Scientist: The target is a YCII-related domain-containing protein, and the binder is a helical minibinder of 84 residues.

Target sequence: MYYALFYDYVPGILERRGPFRPGHLDLVRAHHERGELLMAGAWGEPVDGALFIFKADGPETIEAFVESDPYVKNGLVVAHRIRQWNVVTGGGEQ

Starting binder sequence: SVEERIEAAMDLWIKNADRLSEEVMEKAGRLFRDAMRTARGGDPEETREAAEELREALEELAEEAAEKDPEAGEILREIAEILR

What does the site look like?

Colleague: It spans the target's helix residues Arg16, Pro19, Phe20, Lys73 and Asn74, strand residues Asp8, Val78 and Ala79, and loop residues Val10, Pro11 and Gly75 to Val77. The binder meets it with its first two helices. All structures and binding outcomes here are computational estimates, and none has been measured.

Scientist: Each design is compared with the reference, the best so far, which begins as the starting sequence. What do M25F, E26R and R37K do in the binder's second helix?

Colleague: Together they are predicted to be deleterious. Met25 originally rests against the target's Phe20, while Glu26 grazes its Lys73 and Arg37 its Val77 and Val78. The mutant has no reliable predicted placement. An arginine beside Lys73 might be repelled, but the three effects cannot be separated.

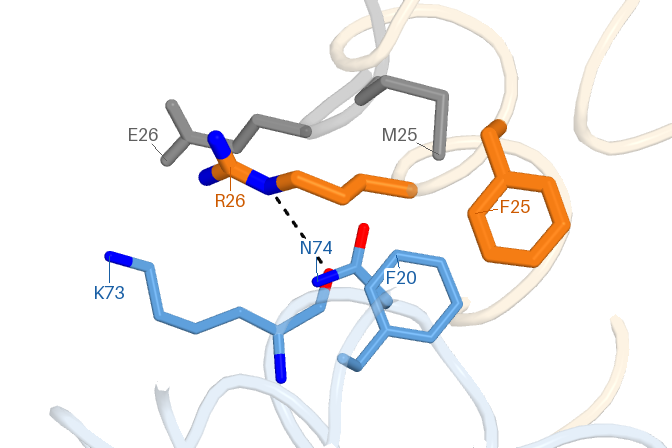
E26R and M25F near the target's Phe20, Lys73 and Asn74, with old side chains gray, new ones orange and target residues blue. Throughout, dashed lines are the polar contacts of just the one model drawn; the description keeps to bonds found in a majority of the models.

Scientist: What about W13R in the first helix, with M25Q and E26Q?

Colleague: That design comes out ahead in the prediction and becomes the reference. Trp13 lies against the target's Phe20 and Asn74, whereas Arg13 hydrogen-bonds to the Asn74 backbone. Gln25 only brushes those two residues, and Gln26 sits closer against Lys73. Elsewhere, the binder's Ala17 reaches Phe20, its Glu22 forms a salt bridge with Lys73, and its Arg33 moves from Gly75 to Val78. Polar side chains may suit this edge of the site, though no single mutation can take the credit.

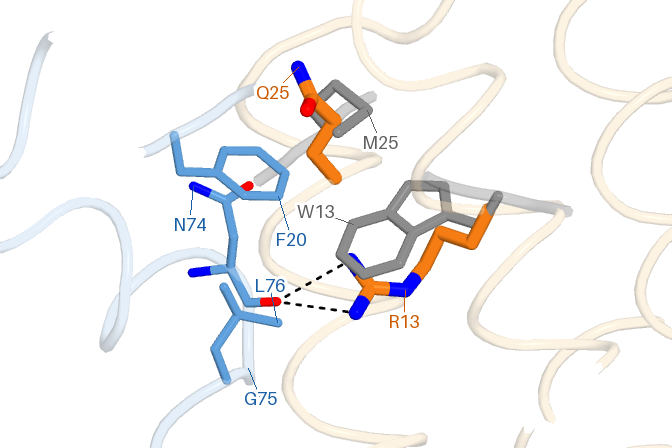
W13R and M25Q beside the target's Phe20, Asn74, Gly75 and Leu76.

Scientist: And D11A with A17P, both in the first helix?

Colleague: Predicted affinity is far lower, and the binder's position becomes uncertain. In the reference, Asp11 forms a salt bridge with the target's Arg16, and Ala17 touches its Phe20. Alanine cannot pair with a charge and proline tends to disrupt helices, so either could be responsible.

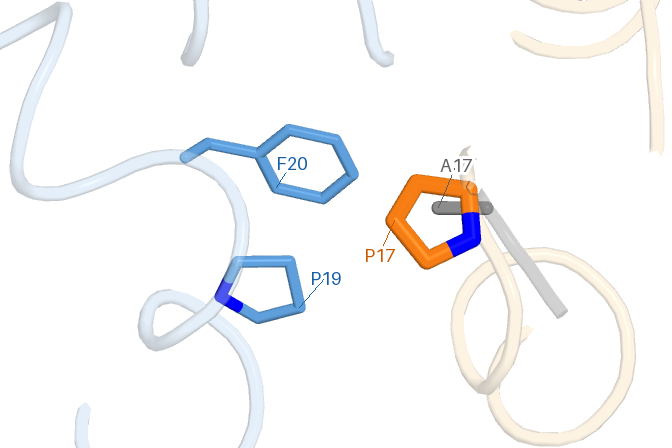
A17P next to the target's Pro19 and Phe20.

Scientist: How does R13K fare alongside E64R in the third helix?

Colleague: The predicted effect is strongly negative. Yet Lys13 keeps the hydrogen bond to the target's Asn74 backbone, position 64 has no lasting contact with either side chain, and the binder's Glu7 gains a contact with the target's Pro11. The contacts do not explain this loss.

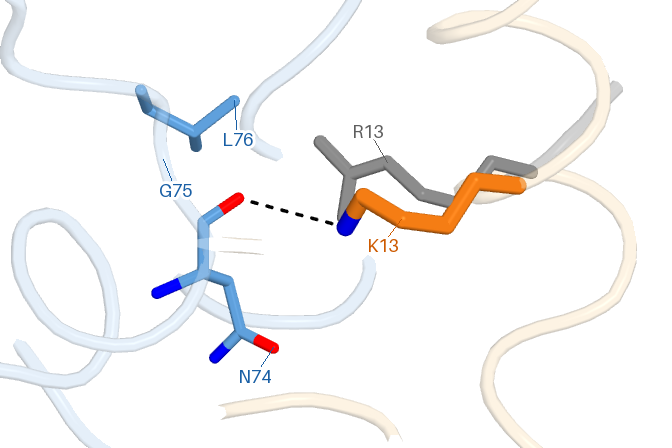
R13K near the target's Asn74, Gly75 and Leu76.

Scientist: Suppose the mutations are E7Q, D11N and E22P.

Colleague: They are expected to hurt. The binder's Glu7 and Asp11 both form salt bridges with the target's Arg16. Their amide replacements still hydrogen-bond to it, and Gln7 touches Pro11, but the charge pairing is gone. Pro22 gives up the salt bridge to Lys73, and the binder's Ala17 leaves Phe20. Neutral hydrogen bonds may be poor substitutes for charge pairs, although the proline confounds that reading.

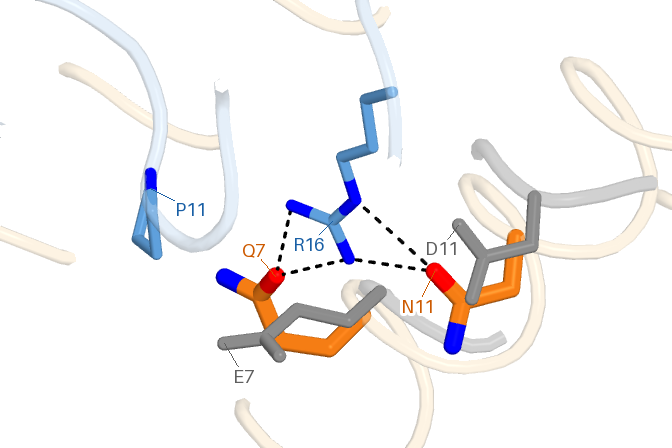
E7Q and D11N with the target's Pro11 and Arg16.

Scientist: What happens with Q26G alone?

Colleague: It comes out behind in the prediction. Gln26 lies against the target's Lys73, which glycine hardly reaches. The cost could come from that lost contact or from glycine's flexibility loosening the second helix.

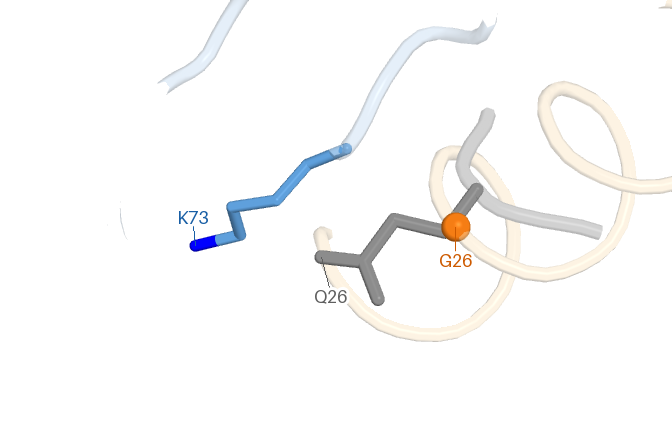
Q26G opposite the target's Lys73.

Scientist: How about M10W, D11E and I14A in the first helix?

Colleague: The combination is predicted to be highly deleterious, and no dependable complex emerges. In the reference, Met10 contacts the target's Val10 and Arg16, Asp11 pairs with Arg16, and Ile14 covers Arg16, Pro19 and Phe20. Tryptophan adds bulk, glutamate extends the charge's reach, and alanine removes hydrophobic surface. Any of these could upset the fit around Arg16.

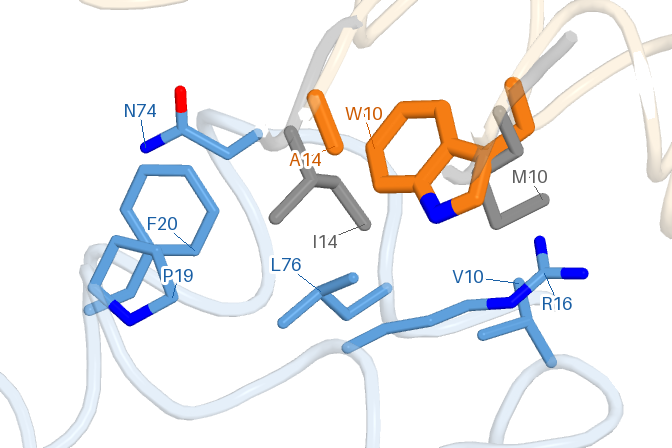
M10W and I14A among the target's Val10, Arg16, Pro19, Phe20, Asn74 and Leu76.

Scientist: And M10W paired with Q25R?

Colleague: Here too predicted affinity falls sharply, with no trustworthy docking. Met10 normally fits against the target's Val10 and Arg16, while Gln25 only skims its Phe20 and Asn74. Both designs containing Trp10 fare badly, which suggests crowding, but neither isolates it.

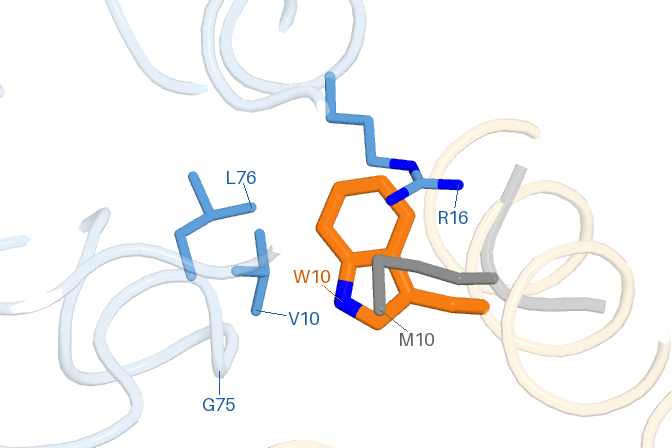
M10W near the target's Val10, Arg16, Gly75 and Leu76.

Scientist: What does R13Y do with E49R in the third helix?

Colleague: The pair is predicted to be beneficial, and both mutations enter the reference. Where Arg13 hydrogen-bonds to the target's Asn74 backbone, Tyr13 both hydrogen-bonds to Asn74 and lies against it. The binder's Met10 also gains the target's Leu76. Position 49 stays off the interface. Tyrosine's ring and hydroxyl offer a plausible explanation, but E49R may contribute indirectly.

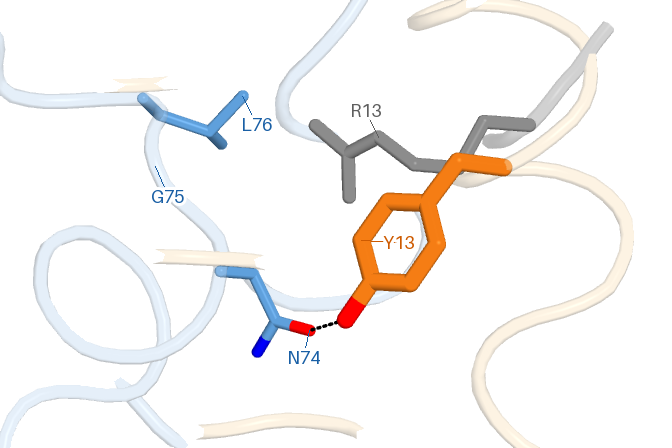
R13Y beside the target's Asn74, Gly75 and Leu76.

Scientist: What if D11W and R37W come together?

Colleague: They are expected to hurt badly, and the binding arrangement is left unresolved. In the reference, Asp11 pairs with the target's Arg16, while Arg37 lies along its Val78 and hydrogen-bonds to that residue's backbone. Bulky, uncharged rings probably reproduce neither arrangement.

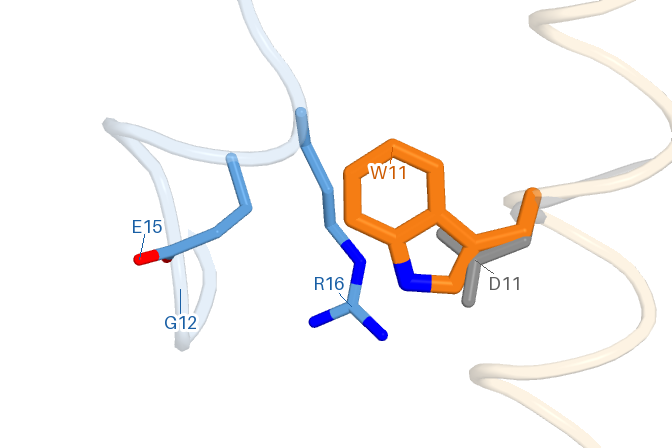
D11W, with the variant laid onto the earlier design's pose, near the target's Gly12, Glu15 and Arg16.

Scientist: And R37Y by itself?

Colleague: It comes out far behind in the prediction. Tyr37 touches the target's Ala79, giving up both the side-chain contact and the backbone hydrogen bond at Val78. The binder's Glu7 also loses close contact with Arg16, and its Met10 loses Leu76. Arginine's long, flexible hydrogen-bond donor seems well matched to this strand.

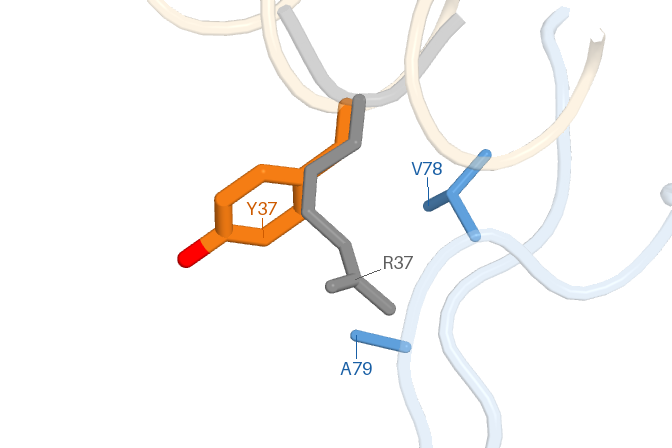
R37Y by the target's Val78 and Ala79.

Scientist: What about M36Y, also in the second helix?

Colleague: Predicted affinity is higher, so this becomes the reference. Tyr36 keeps methionine's contacts with the target's Val10 and Pro11 and adds a hydrogen bond to its Arg16. The binder's Glu7 trades close packing for a backbone hydrogen bond with Arg16, its Gln25 hydrogen-bonds to Asn74, and its Met10 leaves Val10. The ring probably preserves the hydrophobic cover while the hydroxyl reaches a polar partner.

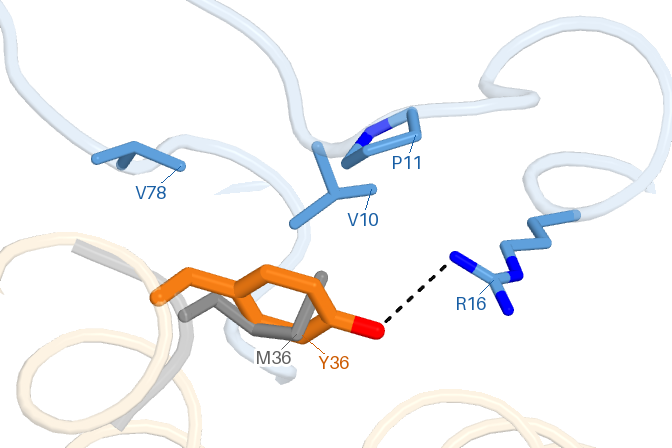
M36Y among the target's Val10, Pro11, Arg16 and Val78.

Scientist: D11E and R33K both preserve charge. How do they fare?

Colleague: Their predicted effect is severely negative, and the binder cannot be placed reliably. The reference has Asp11 paired with the target's Arg16, and Arg33 against its Val78. Charge alone appears insufficient at one or both positions, so length and shape may matter too.

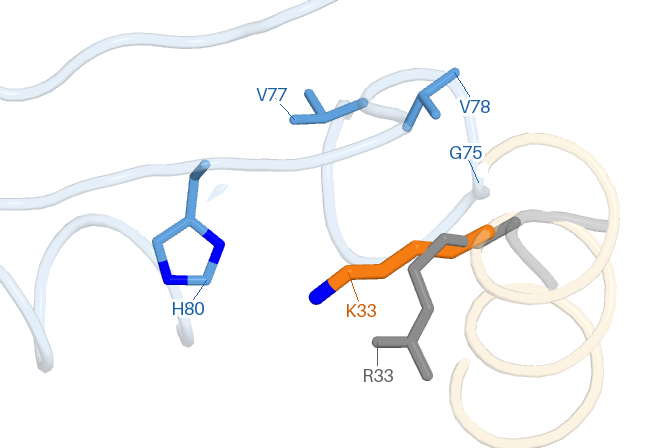
R33K near the target's Gly75, Val77, Val78 and His80.

Scientist: What does Q26A do?

Colleague: It is predicted to be neutral, and the reference keeps Gln26. By now glutamine makes only glancing contact with the target's Lys73, as does alanine. Since alanine favors helices and glycine does not, the predicted cost of Q26G may reflect helix stability, though the two have different references.

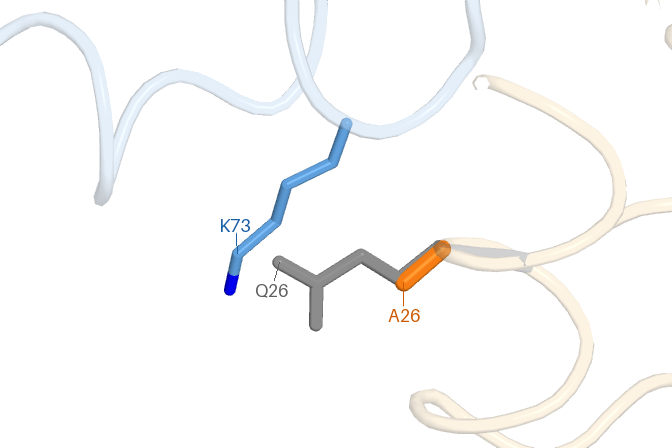
Q26A facing the target's Lys73.

Scientist: And D11S, A17S and Q26L together?

Colleague: That design falls well behind in the prediction, without a credible bound arrangement. Ser11 cannot replace aspartate's salt bridge to the target's Arg16, and Ser17 puts a polar group where alanine meets its Phe20. Gln26 has little contact with Lys73 to lose, so the first two are likelier causes.

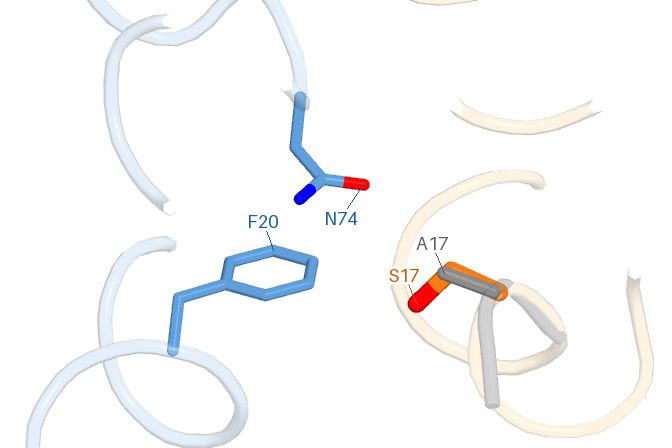
A17S near the target's Phe20 and Asn74.

Scientist: How does R40Y do, further along the second helix?

Colleague: It is expected to hurt. Arg40 forms a salt bridge with the target's Asp8 and rests on its Val78, while Tyr40 holds no persistent contact. This spot appears to favor a long, positively charged side chain.

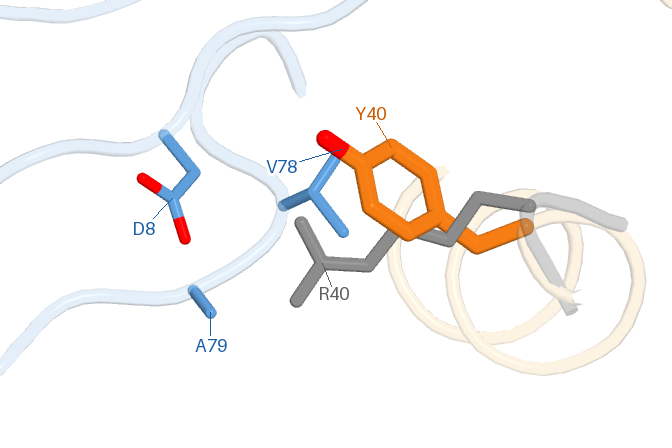
R40Y near the target's Asp8, Val78 and Ala79.

Scientist: What about its neighbor, A39M?

Colleague: The predicted effect is positive, and Met39 joins the reference. Neither alanine nor methionine makes sustained contact with the target, so the contacts offer no explanation. Better packing within the binder is only a guess.

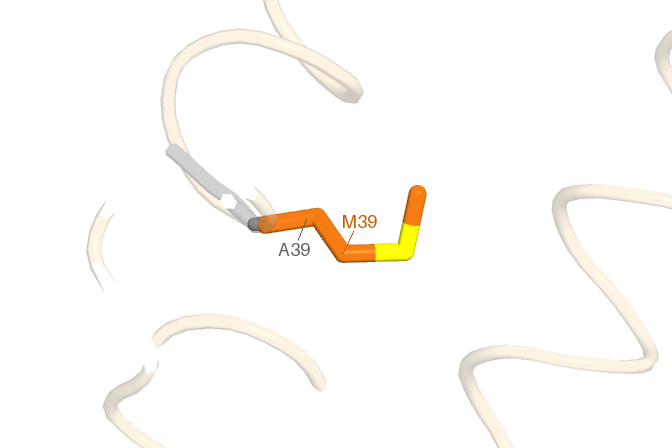
A39M, with no target residue close enough to be drawn.

Scientist: And D11Y on its own?

Colleague: Predicted affinity is much lower, and no convincing complex is found. Tyrosine removes the charge that pairs with the target's Arg16 and adds bulk. With no accompanying mutation, this is the clearest evidence that the binder's Asp11 matters.

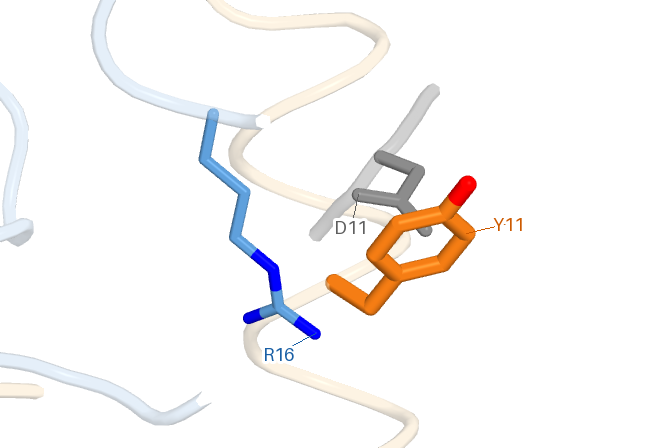
D11Y beside the target's Arg16.

Scientist: Which design is best overall?

Colleague: The one carrying W13Y, M25Q, E26Q, M36Y, A39M and E49R relative to the start. It comes out far ahead of the starting design in the prediction, and its interface is modelled with confidence.

Final binder sequence: SVEERIEAAMDLYIKNADRLSEEVQQKAGRLFRDAYRTMRGGDPEETRRAAEELREALEELAEEAAEKDPEAGEILREIAEILR

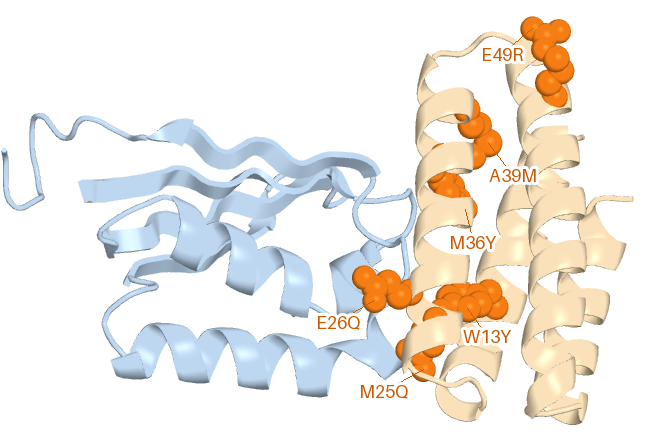
The whole final complex, with the target pale blue, the binder pale orange and side chains that differ from the start as orange spheres.

Scientist: So what does this target want from a binder?

Colleague: The predictions favor surrounding the target's Arg16 with acidic side chains at binder positions 7 and 11, particularly aspartate at 11, and a tyrosine at 36 that also covers the target's Val10 and Pro11. The binder's Met10, Ile14 and Ala17 supply nonpolar contact across the target's Leu76, Arg16, Pro19 and Phe20. Its Tyr13 and Gln25 hydrogen-bond to the target's Asn74. Arginines at binder positions 33, 37 and 40 line the target's Val78, with Arg37 bonding to the backbone and Arg40 pairing with the target's Asp8.

The predictions argue against replacing the binder's Asp11, putting tyrosine at 37 or 40, or putting glycine at 26, where alanine is tolerated. Tryptophan at 10, helix prolines and arginine-to-lysine swaps also look unfavorable, though that evidence comes only from combined mutations.